The target is the UPF0235 protein H6P80_02300 from Sphingomonadales.

Target sequence: MSDGGKRRRAEAGASEIAALIGVDGRLRLRVTPHAKRDRLTVERDAPGGPRLRVWVIAVPEDGKANKAVVKLLAKALGKPKSALTIERGLTSRDKTIHIAGG

Starting nanobody binder, numbered sequentially along its chain: QVQLQESGGGLVQAGGSLRLSCAASGTTSTIFNMGWYRQAPGKERELVAGISPDGSTYYADSVKSRFTISRDNAKNTVYLQMNSLKPEDTAVYYCAAKAFYRGLRRYWGQGTQVTVSS

Predicted complex (target, then binder):
């Protein structure tokens, strides 16, 4: 067992993220680019239901934030980046990602 | 590693009913979404019904109102009640489950044949 017993309470673990993925393979996100550090948290009381909050250091320009979001989420789920596709919200902070292969 | 055991398939007359079961075992990992896919000869495997850990469900349009998916989390078992069966429901039905084993993966059962005769 990894020494993770003192994790920050706001950060989402792999199991919490996986639980937010719908049966159709889709995951709702709210993204904050240009953040102080990369972070993932579950927002349970969000409009429209629970979603994942994602902070990335990357700036929003030229798809940099989108690439950072995909990289961070792929790592958290143990999946290749190619399994993740942003289906909605390419230019919006509110995004829907489809996760292929389950 | 997750193992899925399906049961309940068979031959049934059109208009009849069958209840499929799928039990998941062999894991220390949390099991997330579970569901049923089907594959008829010469066709691609398609998602029929799914259920999340919180009980949210999905149904393909072709089976809505006729099929009901349910889940017993204590037993890690998913059920598919199939009513008003039609010959076009004939297929091999596969249970699927998502779990962590070296990443988030979907696991499959061996399949159970459902044959609906007219």
């Amino acid at each position: 067992m990894s020494d993770g017993g003192k994790r920050r309470r706001a950060e989402a673990g792999a199991s919490e993220i996986a639980a937010l993925i719908g049966v159709d393979g889709r995951l709702r996100l709210r993204v904050t680019p240009h953040a102080k550090r990369d972070r993932l948290t579950v927002e349970r009381d969000a409009p429209g239901g629970p979603r994942l909050r994602v902070w990335v250091i990357a700036v929003p320009e030229d798809g940099k934030a989108n690439k950072a979001v995909v990289k961070l989420l792929a790592k958290a789920l143990g999946k290749p980046k190619s399994a993740l596709t942003i289906e909605r919200g390419l230019t919006s902070r509110d995004k829907t990602i489809h996760i292929a292969g389950g | 590693q997750v193992q899925l055991q399906e049961s309940g398939g068979g031959l049934v007359q059109a208009g009849g009913s069958l209840r499929l079961s799928c039990a998941a075992s062999g894991t220390t990992s949390t099991i997330f979404n579970m569901g049923w896919y089907r594959q008829a000869p010469g066709k691609e495997r398609e998602l029929v019904a799914g259920i999340s850990p919180d009980g949210s469900t999905y149904y393909a349009d072709s089976v809505k109102s006729r099929f009901t998916i349910s889940r017993d989390n204590a037993k890690n078992t998913v059920y598919l009640q199939m009513n008003s069966l039609k010959p076009e429901d004939t297929a091999v039905y596969y249970c699927a489950a998502k779990a962590f084993y070296r990443g988030l993966r979907r696991y499959w059962g061996q399949g159970t044949q459902v044959t609906v005769s007219s």

Nothing here is measured experimentally; all structures and binding effects are computational predictions.

## Design 1

Q: The binder's Gly103, in CDR3, grazes target Leu77 and Gly78. How would you rate Gly103 to Val for binding?

A: Harmful, by prediction. No reliable binding pose emerges, perhaps because branched valine crowds this spot. The starting sequence remains the working design.

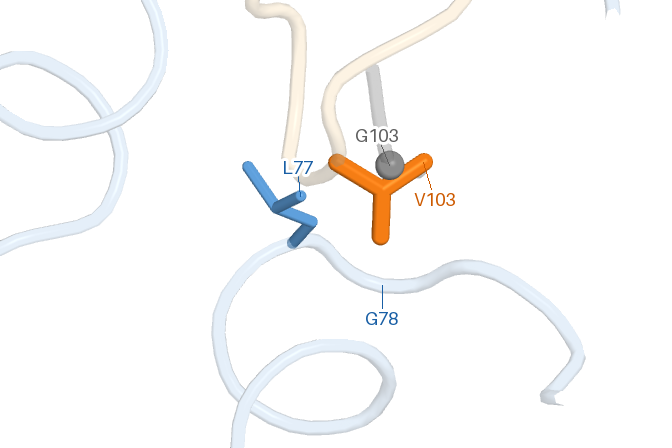
Gly103 to Val beside target Leu77 and Gly78, with the old side chain gray, the new orange and target residues blue. Dashes in these pictures mark polar contacts in a single prediction; the text counts only contacts that most of the models share.

## Design 2

Q: Binder Asn33, in CDR1, hydrogen-bonds to the backbone of target Ile21 and Gly22 and packs against Val23. Binder Arg106, in CDR3, brushes target Gly101 and Gly102. What do you expect from Asn33 to Ser with Arg106 to Ile?

A: Binding is likely impaired, and the pose becomes uncertain. Serine may be too short to replace the amide's bonds, though either swap could be responsible. Neither is kept.

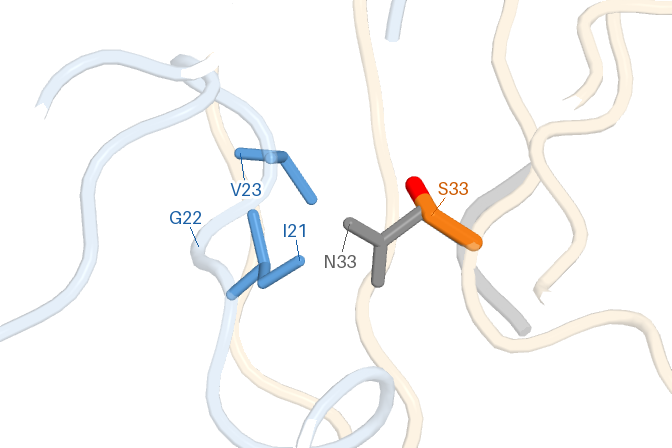
Asn33 to Ser, overlaid on the earlier pose, near target Ile21, Gly22 and Val23.

## Design 3

Q: In the binder's CDR2, Ser52 skims target Val23, while Thr57 makes no lasting contact. True or false: Ser52 to Ala with Thr57 to Ala weakens binding.

A: True, as predicted, and the pair is dropped. No dependable pose is found, which such sparse contacts do not explain.

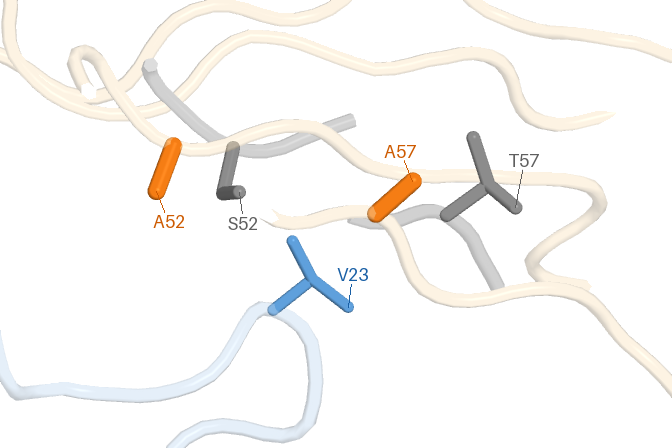
Ser52 to Ala and Thr57 to Ala, with target Val23.

## Design 4

Q: Return to binder Asn33, bonded to the target backbone at Ile21 and Gly22. How does Asn33 to Lys rate on its own?

A: Most likely harmful, so Asn33 stays. The binder has no convincing placement. A long, charged lysine probably cannot reproduce a compact amide's hydrogen bonds.

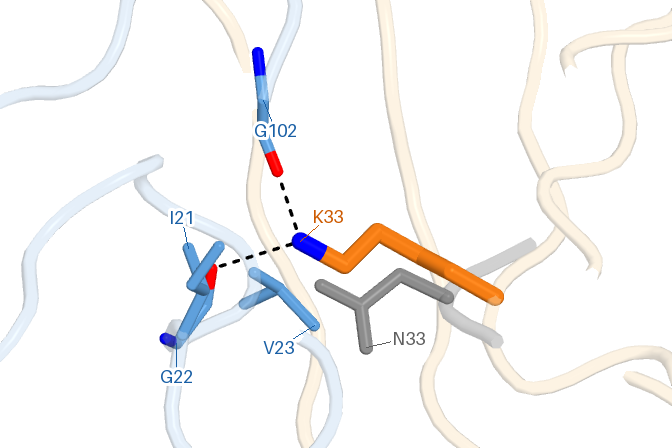
Asn33 to Lys near target Ile21, Gly22 and Val23.

## Design 5

Q: Binder Phe100, in CDR3, rests against Ala14, Ala18 and Leu77 on the target's helices. How should Phe100 to Val compare with the working design?

A: Predicted binding falls, with no trustworthy pose. Valine is hydrophobic too, but presumably cannot span this patch as a broad ring does. Phe100 stays.

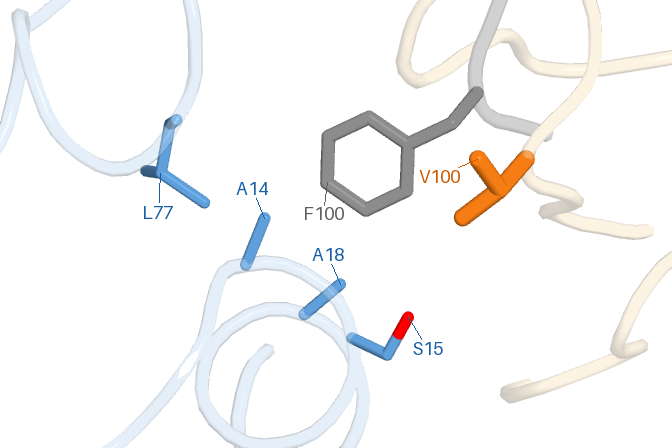
Phe100 to Val beside target Ala14, Ala18 and Leu77.

## Design 6

Q: Binder Phe32, in CDR1, covers target Ser15, Ala18 and Ala19. Binder Leu104, in CDR3, contacts target Ala18, and its backbone hydrogen-bonds to Leu77 and Lys79. True or false: Phe32 to His with Leu104 to Met weakens binding.

A: True in the prediction, so both are discarded. The pose is unresolved. Polar histidine may suit the alanines poorly, or flexible methionine may pack less firmly.

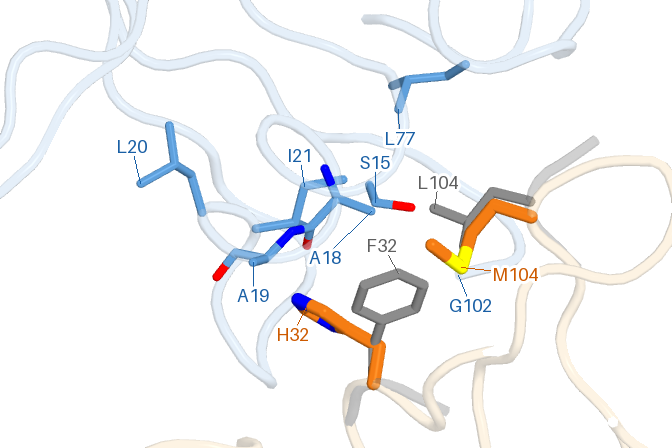
Phe32 to His and Leu104 to Met, overlaid on the earlier pose, near target Ser15, Ala18, Ala19 and Leu77.

## Design 7

Q: Binder Lys98, in CDR3, lightly touches target Ile21, Gly22 and Gly25, and binder Ser52 skims target Val23. How would you rate Ser52 to Ala with Lys98 to Asn?

A: Strongly beneficial, by prediction, and this becomes the working design. Asn98 hydrogen-bonds to the backbone of target Ile21 and Gly22, while Ala52 only grazes target Ala19. Binder Asn33 gains a bond to the target's Ala19 backbone and packing against Gly22, and framework Tyr37 bonds to the target's Val23 backbone.

A short amide plausibly suits this loop's exposed backbone better than lysine, although neither swap is tested alone.

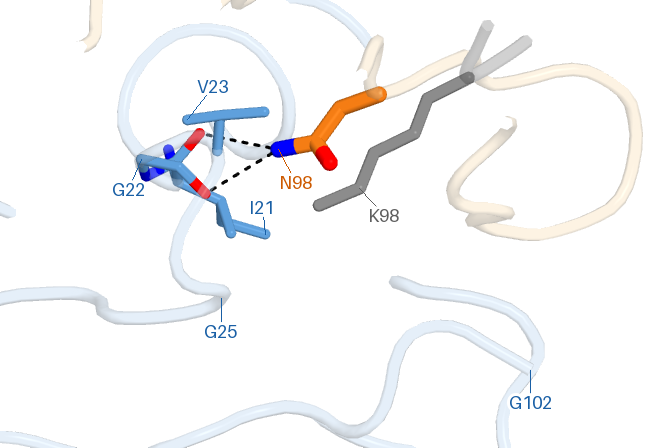
Lys98 to Asn beside target Ile21, Gly22, Val23 and Gly25.

## Design 8

Q: Binder Gly35, in CDR1, brushes target Val23. Binder Arg106 now hydrogen-bonds to the backbone of target Val23 and Ile99, and lies against Gly101, bonding backbone to backbone. What should Gly35 to Thr with Arg106 to Lys do?

A: Binding is likely much impaired, and no clear pose survives. Lysine keeps the charge but lacks arginine's spread of hydrogen-bond donors; threonine might also crowd the interface. Neither is kept.

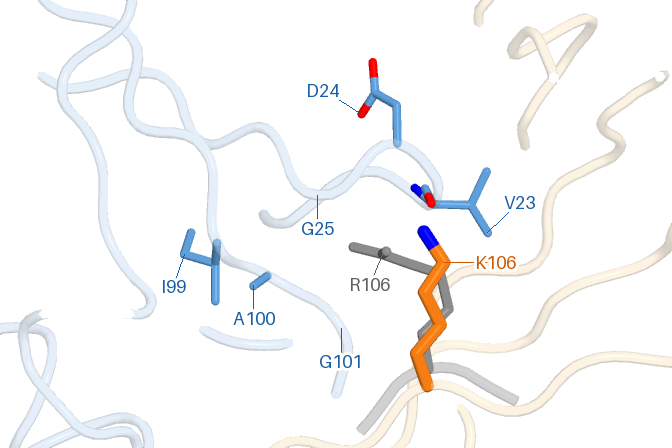
Arg106 to Lys, overlaid on the earlier pose, near target Val23, Ile99 and Gly101.

## Design 9

Q: In the binder's CDR3, Ala96 grazes target Val23, and Phe100 covers target Ala14, Ala18 and Leu77. True or false: Ala96 to Asn with Phe100 to Leu weakens binding.

A: True, and the predicted loss is large, so both go. No reliable pose appears. Leucine, like valine earlier, may be a poor substitute for the ring, but Asn96 could share the blame.

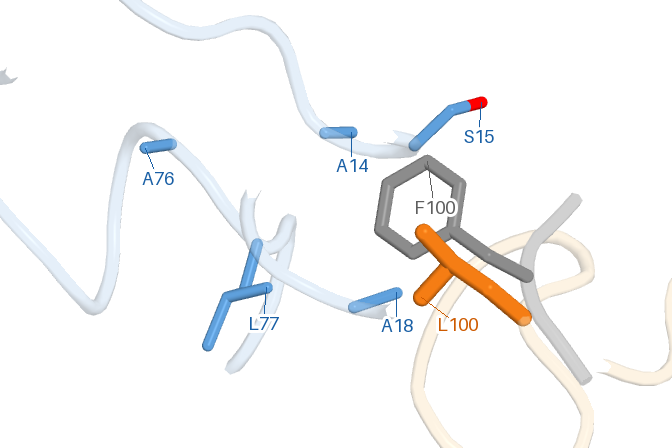
Phe100 to Leu beside target Ala14, Ala18 and Leu77.

## Design 10

Q: Binder Leu104 now packs against target Ile21 and Ile99, while binder Arg106 bonds to target Val23, Ile99 and Gly101. How do you rate Leu104 to Ala with Arg106 to Tyr?

A: Very harmful, most likely, and neither carries forward. The binder's placement becomes uncertain. Alanine probably leaves a hydrophobic gap, and tyrosine may not replace arginine's bonds.

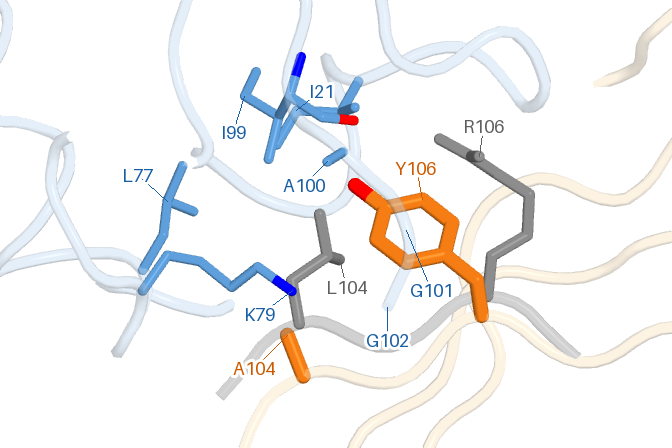
Leu104 to Ala and Arg106 to Tyr, overlaid on the earlier pose, near target Ile21, Ile99 and Gly101.

## Design 11

Q: Binder Phe32 lies on target Ser15, Ala18 and Ala19, and binder Arg106 holds the target backbone at Val23, Ile99 and Gly101. What do you expect from Phe32 to Gly with Arg106 to Leu?

A: Far weaker predicted binding, without a dependable pose. Glycine has no side chain to pack, and leucine's cannot hydrogen-bond; either loss could matter. The working design stands.

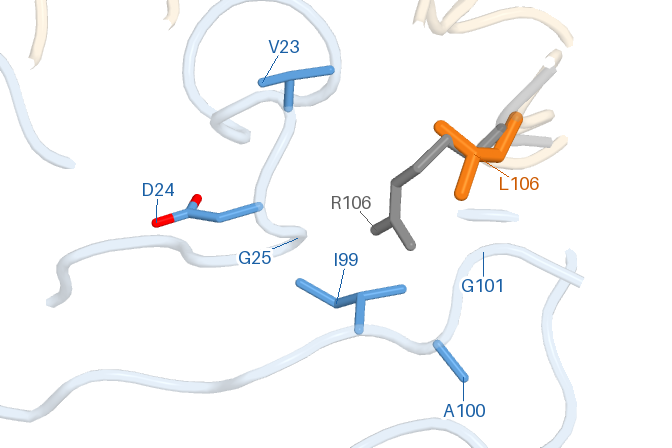
Arg106 to Leu, overlaid on the earlier pose, near target Val23, Ile99 and Gly101.

## Design 12

Q: Binder Tyr58, in CDR2, leans on target Gly22 and hydrogen-bonds to the Val23 backbone, while binder Ala96 brushes that valine. True or false: Tyr58 to Trp with Ala96 to Gly weakens binding.

A: True, and by a wide predicted margin, so both are dropped. The pose is unresolved. Losing tyrosine's hydroxyl may matter, or glycine may loosen the base of CDR3.

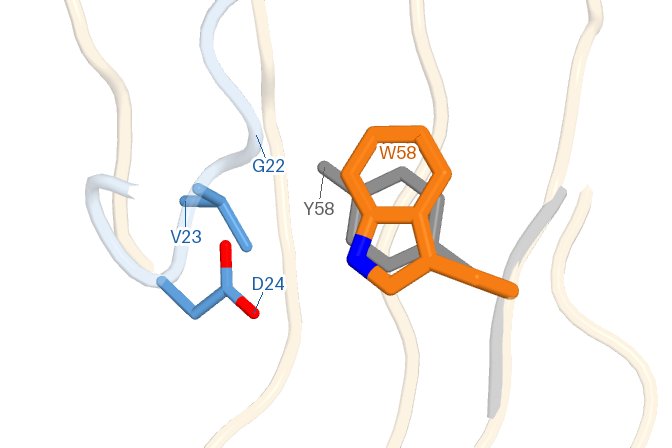
Tyr58 to Trp, overlaid on the earlier pose, near target Gly22, Val23 and Asp24.

## Design 13

Q: In the binder's CDR3, Gly103 skims target Leu77 and Gly78, and Arg105 skims target Gly101 and Gly102. How does Gly103 to Ser with Arg105 to Lys rate?

A: Very harmful, by prediction, with no convincing pose. These faint contacts do not explain so large a drop. Neither swap is kept.

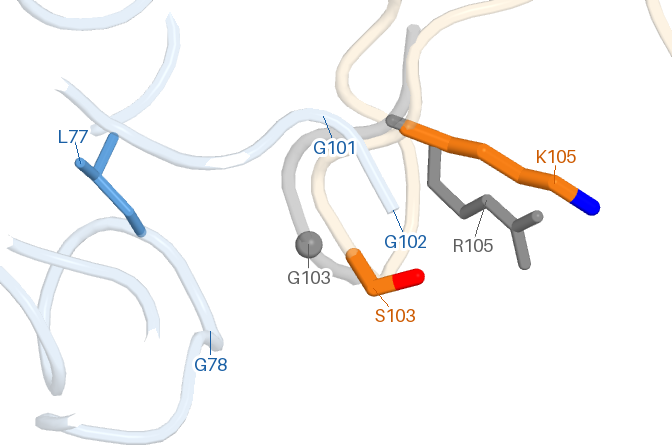
Gly103 to Ser and Arg105 to Lys, overlaid on the earlier pose, near target Leu77, Gly78, Gly101 and Gly102.

## Design 14

Q: Binder Tyr58 bonds to the target backbone at Val23, and binder Asn98 at Ile21 and Gly22. How should Tyr58 to Phe with Asn98 to Val compare with the working design?

A: Binding is likely much impaired, and the pair is discarded. Phe58 makes no lasting contact, Val98 merely grazes target Ala18 and residues 21 to 23, and binder Asn33 loses its bond to target Ala19. Both swaps remove hydrogen-bonding groups, which suggests this loop needs polar partners.

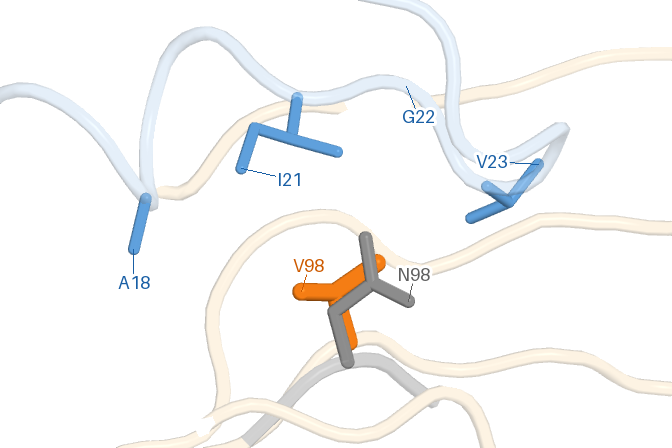
Asn98 to Val beside target Ala18, Ile21, Gly22 and Val23.

## Design 15

Q: Binder Gly103 brushes target Leu77 and Gly78, and binder Leu104 nestles against target Ile21 and Ile99. True or false: Gly103 to Ser with Leu104 to Glu weakens binding.

A: True; predicted binding is far weaker, so neither stays. No trustworthy pose emerges. Burying a charge against two isoleucines is probably costly, though Ser103 also appears in another losing pair.

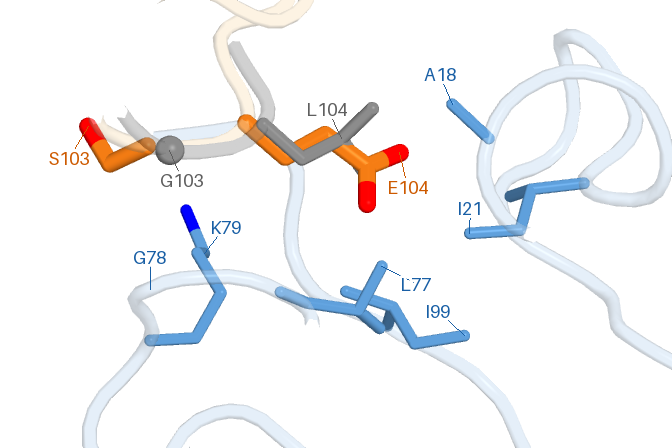
Gly103 to Ser and Leu104 to Glu, overlaid on the earlier pose, near target Ile21, Leu77, Gly78 and Ile99.

## Design 16

Q: Binder Leu104 contacts target Ile21 and Ile99, while its backbone bonds to Leu77 and Lys79. How would you rate Leu104 to Phe?

A: Most likely beneficial, and it joins the working design. Phe104 keeps those contacts and adds packing against target Leu77 and Lys79. The larger ring appears to fill this hydrophobic site more fully.

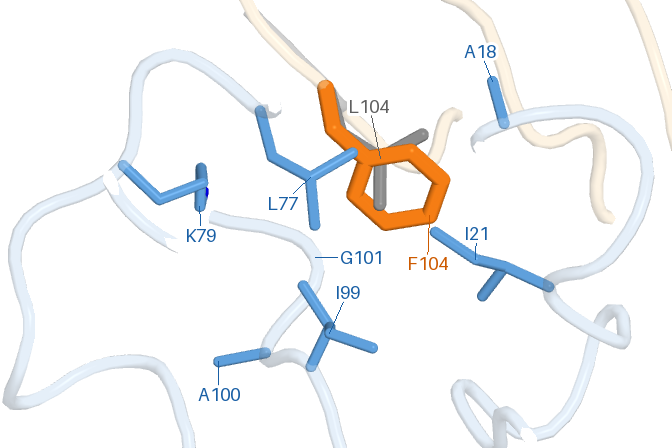
Leu104 to Phe among target Ile21, Leu77, Lys79 and Ile99.

## Design 17

Q: Binder Phe32 covers target Ser15, Ala18 and Ala19, and binder Gly103 grazes target Leu77 and Gly78. What do you expect from Phe32 to Val with Gly103 to Ala?

A: Binding is likely improved, and both swaps are kept. Val32 packs against target Ala18 and Ala19, and Ala103 against target Gly78. Binder Pro53, Phe104 and Arg106 gain packing on target Ala19, Ala18 and Val23 respectively, while binder Asn33 loses its packing on that valine.

Valine may let the target helix sit closer, and a methyl group may fit at binder position 103 where valine seemingly does not. The credit cannot be divided.

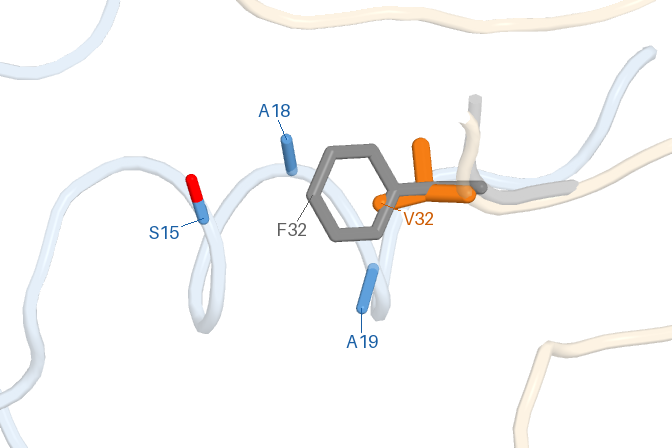
Phe32 to Val beside target Ser15, Ala18 and Ala19.

## What the target wants

The best design carries Phe32 to Val, Ser52 to Ala, Lys98 to Asn, Gly103 to Ala and Leu104 to Phe. Its predicted binding is far better than the starting binder's, and its interface is modelled with confidence.

Final sequence: QVQLQESGGGLVQAGGSLRLSCAASGTTSTIVNMGWYRQAPGKERELVAGIAPDGSTYYADSVKSRFTISRDNAKNTVYLQMNSLKPEDTAVYYCAANAFYRAFRRYWGQGTQVTVSS

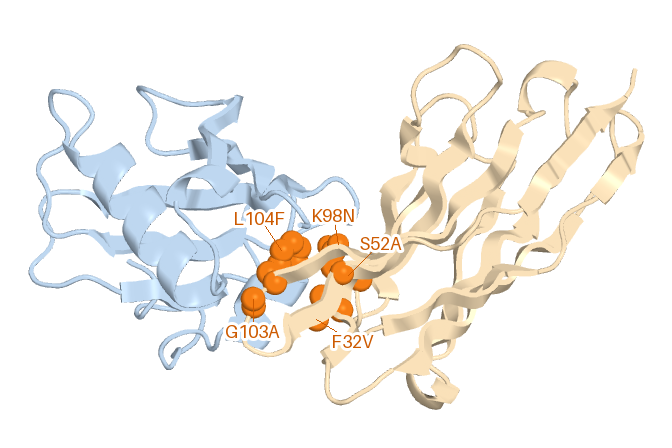
The final complex, with the target pale blue, the binder pale orange and changed side chains as orange spheres.

The predictions favor hydrogen-bonding side chains along the target's backbone from Ala19 to Val23: asparagines at binder positions 33 and 98, and tyrosines at 37 and 58. They also favor binder Arg106, which links target Val23 to Ile99 and Gly101, although its replacements are only tried in pairs.

Against the target's hydrophobic surface, they favor aromatic rings at binder positions 100 and 104, the first on target Ala14 and Leu77, the second among Ala18, Ile21, Leu77 and Ile99. Compact nonpolar residues do well together at binder positions 32 and 103.

Single swaps argue against lysine at binder position 33 and valine at 100 or 103. Paired swaps suggest, less firmly, avoiding a small or charged residue at 104, serine at 103, and the loss of polar groups that reach the target's backbone.